# Reviewing a minibinder for a Pseudomonas spore coat protein U domain-containing protein

The target is a spore coat protein U domain-containing protein from Pseudomonas.

Target sequence: MFKKKMTSLILAASLASLAGVTAAQPIASTMNFCTKISGAIPAGTVNPGEQQVIYGPYTVTCGTTSHHFNVTGASGQVPVFVQQLQAGSWSSVTGKTYDPSGLFGAGTFRLVIDNVQSPVPTSYSGSYVVPM

Starting minibinder: DYEIYAQDPKGNYLFEEDGLPKKEVREKLQEAYDYFYYLLKKAKKKDKDIERILRQIRRILRILA

Backbone model:
């Protein structure tokens, strides 16, 4: 389901609606602009016993909002986790999971496939929707 | 594809539009910038919130450049 469209004329009307009829109550006092980008995680493989970054790093300056990932392999679900760069090193902000989507604040992140417990290569592909 | 949106401090969407090509996002953001810049000039007073919005839009435009 598509959400409301905005154009230059509709932008002005939307601002008036939020501010009411009198004050250009600055919508700015309550508003934070952000953009998300979506795309495909290119197909690939990860060696047995290894971890591999499959998306990112990407940097988010928006406030807390959703990051969505969908990662699948030829054989089904694939274990992954999201890391955030903290003080010069990467820390996991999810557990190992088949769905690492979540609400995260500003920071620098990457998506990692976890093949440490597998004796065989793991193939993958997927998609993302993340803030900028 | 791109999505543009604005949220209030509680995370509610004030507006949201998805499925946009990059060029359309840049055009809409430039129009929004021009509008808020006009409001800043008209107000005759410093407005920290409008200045913040302008910085947010410029940041996104730089990323999309």
């Amino acid at each position: 389901m598509f959400k409301k469209k905005m154009t230059s004329l509709i932008l002005a009307a939307s601002l008036a609606s939020l501010a009411g009829v009198t004050a250009a109550q600055p919508i700015a006092s309550t508003m934070n602009f952000c953009t998300k980008i979506s795309g495909a995680i290119p197909a690939g493989t990860v060696n047995p016993g290894e971890q591999q970054v499959i998306y990112g790093p990407y940097t988010v300056t928006c406030g807390t909002t959703s990051h969505h990932f969908n990662v699948t392999g030829a054989s089904g679900q694939v274990p992954v986790f999201v890391q955030q760069l903290q003080a010069g090193s990467w820390s996991s902000v999810t557990g190992k999971t088949y769905d690492p989507s979540g609400l995260f604040g500003a920071g620098t992140f990457r998506l990692v496939i976890d093949n440490v417990q597998s004796p065989v290569p793991t193939s993958y592909s997927g998609s993302y929707v993340v803030p900028m | 594809d791109y999505e543009i949106y604005a949220q209030d401090p509680k995370g509610n969407y004030l507006f949201e539009e998805d499925g946009l090509p990059k060029k359309e996002v840049r055009e809409k953001l430039q129009e929004a910038y021009d509008y808020f810049y006009y409001l800043l000039k008209k107000a005759k007073k410093k407005d920290k919130d409008i200045e913040r919005i302008l910085r947010q839009i410029r940041r996104i435009l730089r990323i999309l450049a």

All structures and outcomes here come from prediction, not from measurement.

## p.Glu16Arg

With p.Glu16Arg, computed binding stays about level with the starting design, which remains the parent, the design each swap is made on. Glu16, in the binder's second strand, has no stable contact, while arginine sits near the like charge of target Lys36. The binder's first strand gains some contacts and loses others, with no apparent net benefit.

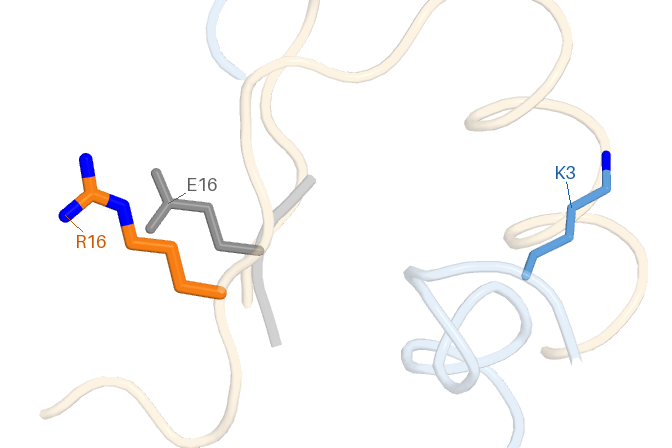
The p.Glu16Arg swap, with the old side chain in gray, the new one in orange and target Lys3 in blue. Here and below, any dashes link polar atoms that lie close in one sampled model; the text counts only contacts that most of the models share.

## p.Arg59Phe

The swap p.Arg59Phe, in the binder's second helix, is predicted to weaken binding. Arginine lies against target Thr61 and hydrogen-bonds to the backbone of target Met132. Phenylalanine cannot donate that bond, which may be why the variant has no reliable modelled pose.

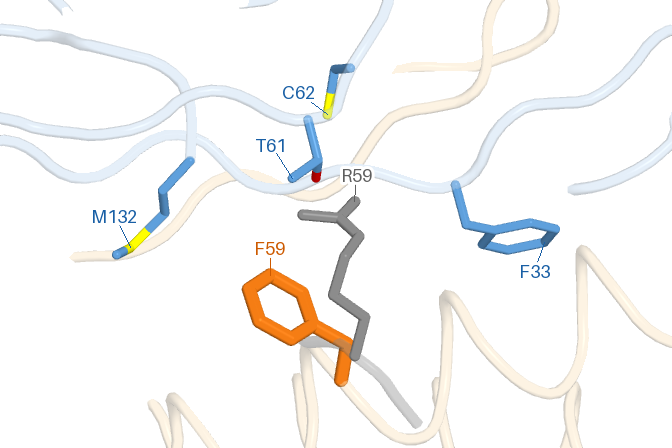
The p.Arg59Phe site with target Phe33, Thr61, Cys62 and Met132.

## p.Glu16Asp

Computed binding goes down with p.Glu16Asp, and the binder's placement becomes uncertain. Since glutamate makes no lasting contact and arginine is tolerated, the contacts do not explain this. One possibility is that aspartate, a poor strand former, unsettles the binder's second strand.

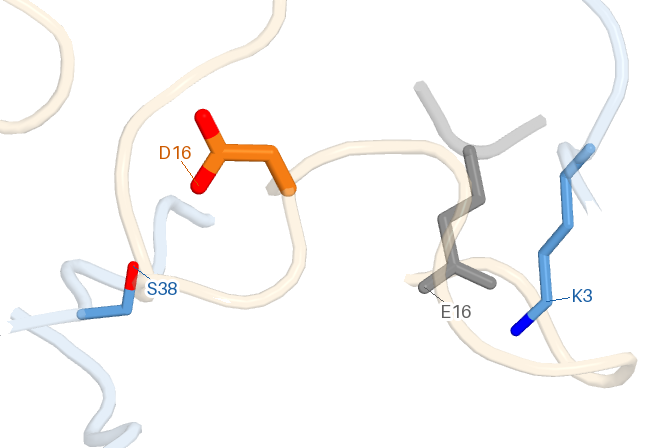
The p.Glu16Asp variant laid onto the parent's pose, with target Lys3 and Ser38.

## p.Phe15Lys

Also in the second strand, p.Phe15Lys is expected to reduce affinity. The parent's ring rests against target Phe33, whereas the variant cannot be placed with confidence. A charged side chain probably suits this hydrophobic contact poorly.

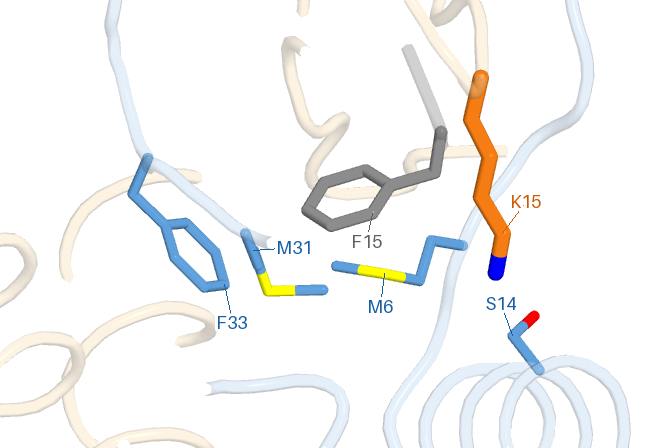
The p.Phe15Lys variant overlaid on the parent's pose, with target Met6, Ser14, Met31 and Phe33.

## p.Lys28Asn

The predicted effect of p.Lys28Asn, in the binder's first helix, is negative. Lysine only grazes target Thr7, and the variant yields no dependable pose. So light a contact explains little; asparagine's lower helix propensity may matter more.

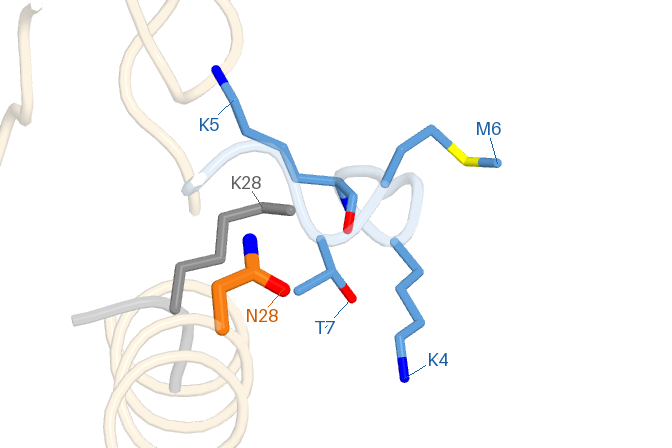
The p.Lys28Asn site with target Lys4, Lys5, Met6 and Thr7.

## p.Lys28Glu

Reversing the charge with p.Lys28Glu is expected to hurt. The parent's faint contact with target Thr7 again gives way to an uncertain complex. Glutamate suits helices, so helix propensity alone cannot cover both swaps. Lysine's charge or reach may be useful, though the contacts do not show how.

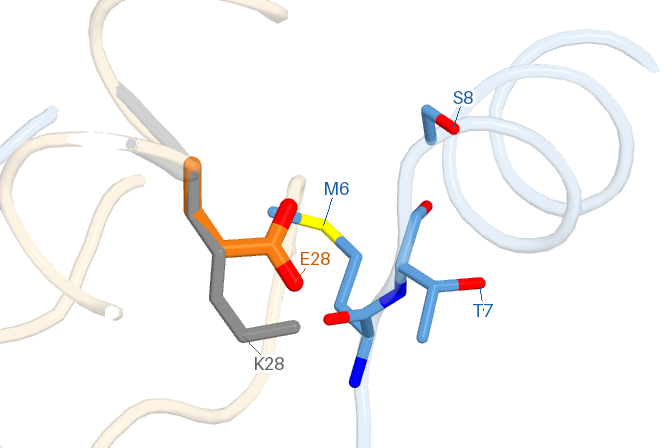
The p.Lys28Glu variant laid onto the parent's pose, with target Met6, Thr7 and Ser8.

## p.Ile60Tyr

In the second helix, p.Ile60Tyr is expected to enhance affinity greatly. Isoleucine contacts target Phe33, Cys34 and Thr35. Tyrosine keeps these, reaches target Met132 and hydrogen-bonds to the Thr35 backbone. The site appears to suit a larger ring with a polar tip.

Elsewhere, binder Ile4 meets target Phe33 and binder Tyr5 bonds to target Thr65, although binder Tyr2 and Tyr5 leave target Thr35. This variant becomes the parent.

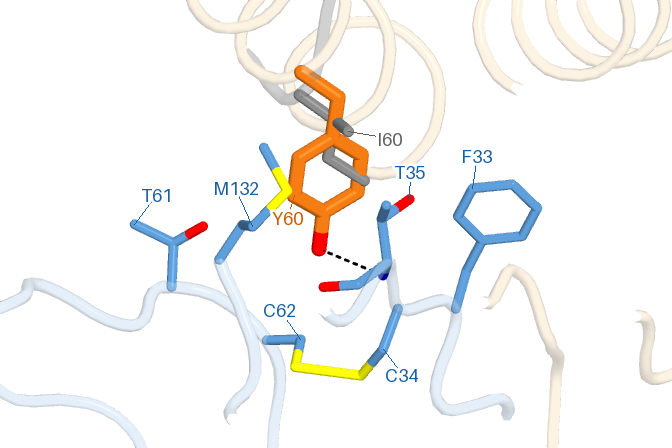
The p.Ile60Tyr site with target Phe33, Cys34, Thr35 and Met132.

## p.Arg52Phe

Computed binding goes down sharply with p.Arg52Phe, in the second helix. Arginine hydrogen-bonds to the backbone of target Ala28, and no trustworthy pose emerges with phenylalanine. As at binder position 59, a nonpolar ring seems a poor substitute for a long hydrogen-bond donor.

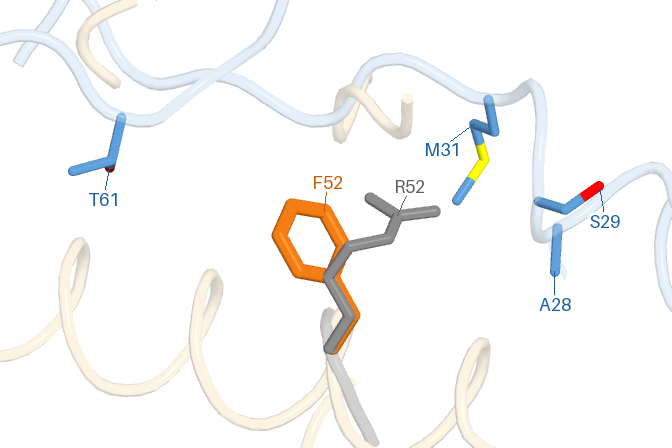
The p.Arg52Phe variant overlaid on the parent's pose, with target Ala28, Ser29, Met31 and Thr61.

## p.Ala6Tyr

The first-strand swap p.Ala6Tyr is predicted to weaken binding. Alanine fits against target Met31 and Phe33, and tyrosine adds target Asn32. Among other rearrangements, binder Phe36 loses target Met31 and binder Asp49 loses target Ser29. The ring may crowd a spot where a methyl group is enough.

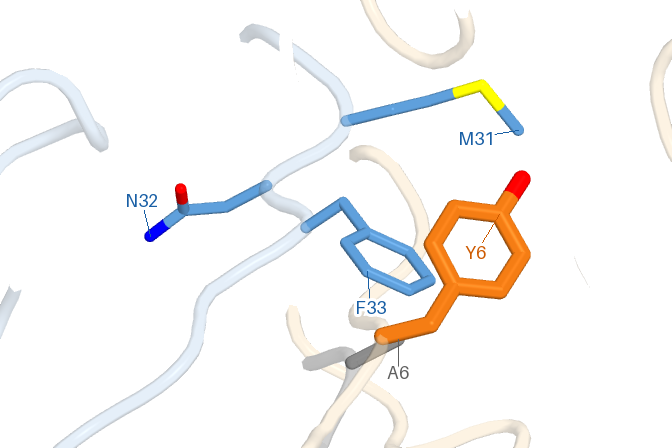
The p.Ala6Tyr site, with the parent laid onto the variant's pose beside target Met31, Asn32 and Phe33.

## p.Gln7Phe

For p.Gln7Phe, next along the strand, the predicted effect is strongly negative. Backbone pairing with target Asn32 survives, and the ring adds packing against target Asn32, Cys62 and Gly63. However, binder Tyr60 loses target Phe33, and the binder's first helix gives up contacts with target Leu15 and Ala19. Accommodating the ring may cost more elsewhere than it gains locally.

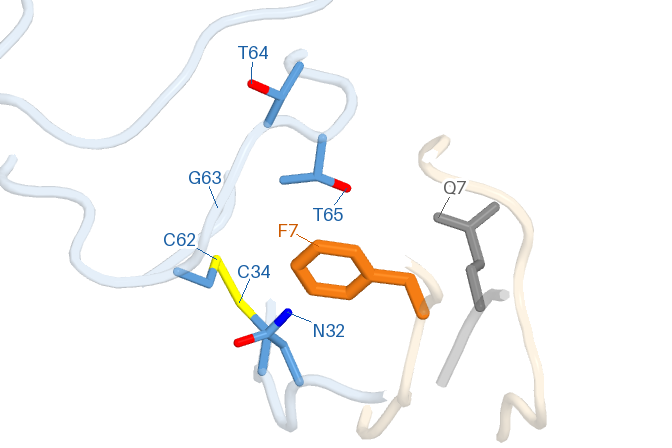
The p.Gln7Phe site with target Asn32, Cys62, Gly63 and Thr65.

## p.Tyr2Thr

Near the start of the first strand, p.Tyr2Thr is expected to hurt substantially. Tyrosine lies against target Ile37 and Met132, while the variant's pose is unresolved. Threonine is probably too short to span these hydrophobic side chains.

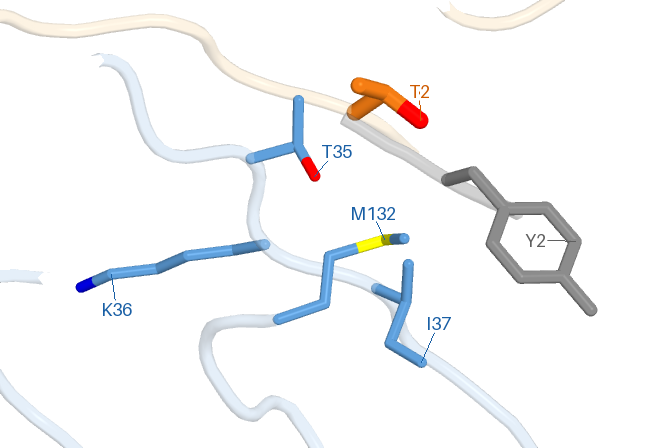
The p.Tyr2Thr site with target Thr35, Lys36, Ile37 and Met132.

## p.Leu39Phe

The swap p.Leu39Phe, in the first helix, is expected to reduce affinity markedly. Leucine touches target Ala19, and the variant has no convincing placement. Both side chains are hydrophobic, so size or shape is the likelier problem.

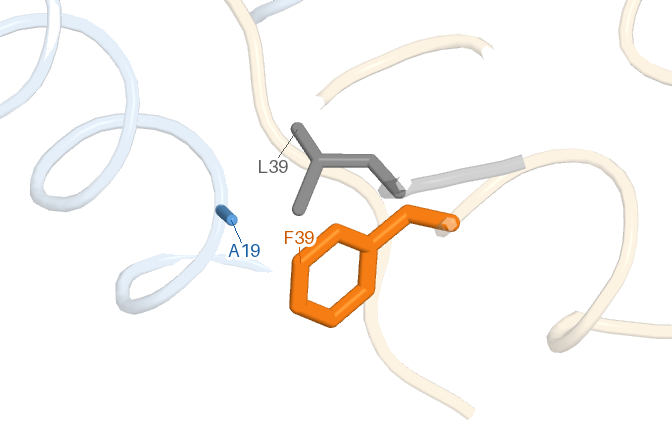
The p.Leu39Phe variant laid onto the parent's pose, with target Ala19.

## p.Tyr5Phe

Computed binding goes up sharply with p.Tyr5Phe, in the first strand. Both residues pair with the backbone of target Cys34 and lie against target Cys34 and Lys36. Without the hydroxyl, the ring packs against target Thr65 instead of hydrogen-bonding to it, and binder Gln7 now bonds to that threonine. This exchange may give a better fit.

Binder Phe15 also gains target Leu18, while binder Leu39 loses target Ala19. The variant becomes the parent, carrying p.Tyr5Phe+p.Ile60Tyr.

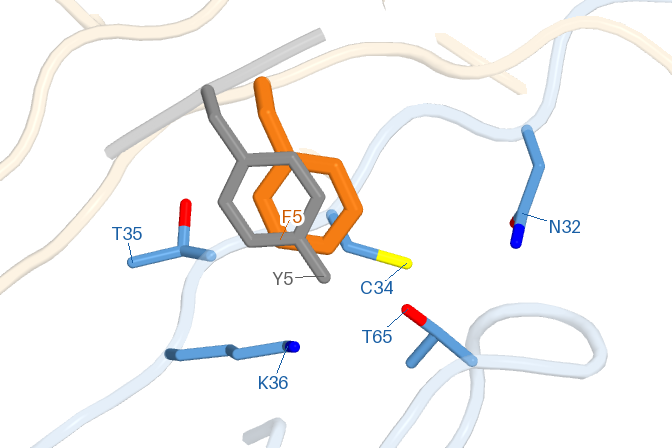
The p.Tyr5Phe site with target Cys34, Lys36 and Thr65.

## p.Ile63Leu

The predicted effect of p.Ile63Leu, late in the second helix, is roughly neutral. Either side chain contacts target Met132, suggesting that the exact branching matters little. The parent keeps isoleucine.

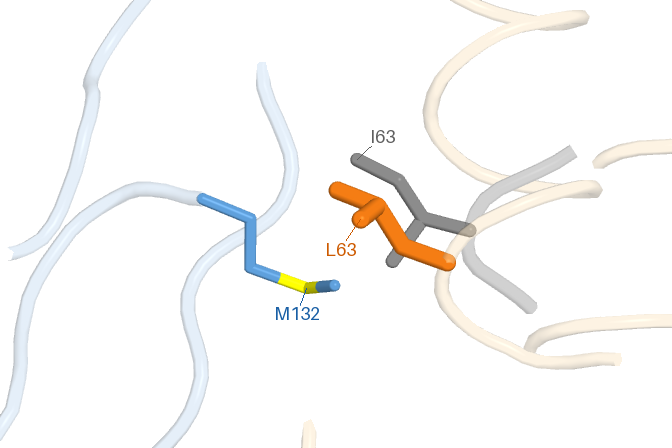
The p.Ile63Leu site with target Met132.

## p.Ala6Leu

Back in the first strand, p.Ala6Leu is expected to reduce affinity. Leucine touches target Met31 and Phe33 as alanine does, but the pose shifts. New contacts form along the strand, while binder Gln7 loses its bond to target Thr65 and binder Phe36 loses target Met31. Together with the tyrosine result, this suggests limited room.

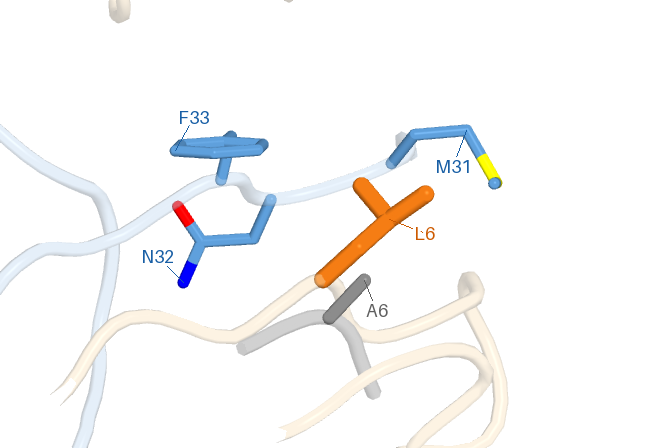
The p.Ala6Leu site, with the parent laid onto the variant's pose beside target Met31, Asn32 and Phe33.

## p.Ile4Val

The first-strand swap p.Ile4Val is predicted to weaken binding considerably. Isoleucine reaches target Phe33, whereas the shorter valine meets target Thr35. Binder Ala6 also loses target Phe33, and binder Phe15 loses target Leu18. The hydrophobic cluster apparently loosens, and new hydrogen bonds from the second helix do not compensate.

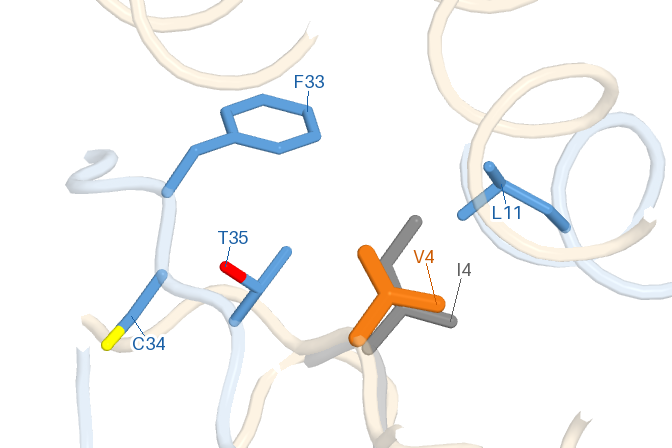
The p.Ile4Val site with target Leu11, Phe33, Cys34 and Thr35.

## p.Gln56Lys

With p.Gln56Lys, in the second helix, computed binding goes down steeply. Glutamine hydrogen-bonds to target Thr61 and rests against it and target Cys62. Lysine keeps Thr61, drops Cys62 and adds bonds to target Asn32 and the Phe33 backbone. Meanwhile, binder Tyr60 and Gln7 lose their bonds to target Thr35 and Thr65, respectively. These losses, perhaps with the cost of burying a charge, may outweigh the gains.

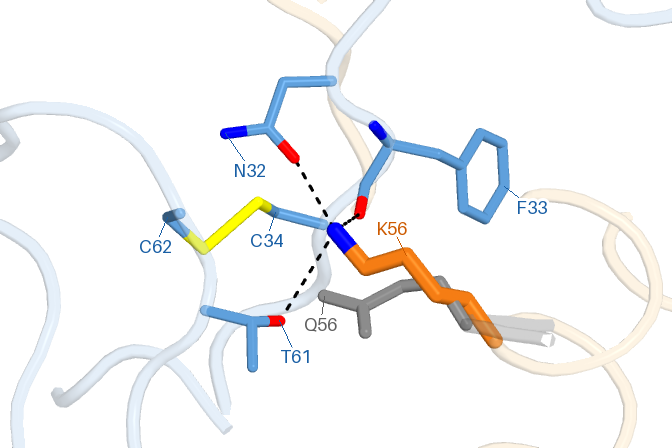
The p.Gln56Lys site with target Asn32, Phe33, Thr61 and Cys62.

## The p.Tyr5Phe+p.Ile60Tyr design

The best design overall carries p.Tyr5Phe+p.Ile60Tyr. Its interface is confidently modelled, and it is predicted to bind far more strongly than the starting design.

Final sequence: DYEIFAQDPKGNYLFEEDGLPKKEVREKLQEAYDYFYYLLKKAKKKDKDIERILRQIRRYLRILA

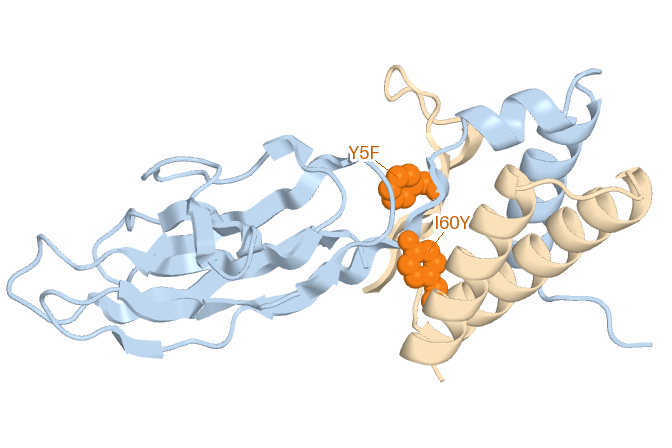
The whole p.Tyr5Phe+p.Ile60Tyr complex, with the target pale blue, the binder pale orange and the changed side chains as orange spheres.

The predictions favor a binder whose first strand pairs, through positions 1, 3, 5 and 7, with the backbone of target Ser38, Lys36, Cys34 and Asn32. Along that binder strand, they prefer tyrosine to threonine at 2, isoleucine to valine at 4, phenylalanine to tyrosine at 5, a small alanine at 6 and a polar glutamine at 7.

They also favor hydrophobic packing around target Phe33, including binder Ile4, Ala6, Phe15 and Tyr60, the last also bonding to the target Thr35 backbone. Binder Arg52 and Arg59 are best kept as donors to the target backbone, with neutral glutamine at 56 and lysine at 28. Binder position 63 accepts isoleucine or leucine, and 16 accepts glutamate or arginine.

The predictions argue against phenylalanine at binder positions 7, 39, 52 and 59, bulk at 6, lysine at 15 or 56, and aspartate at 16. Extra contacts at a swapped residue are not expected to help by themselves, particularly when established ones are lost elsewhere.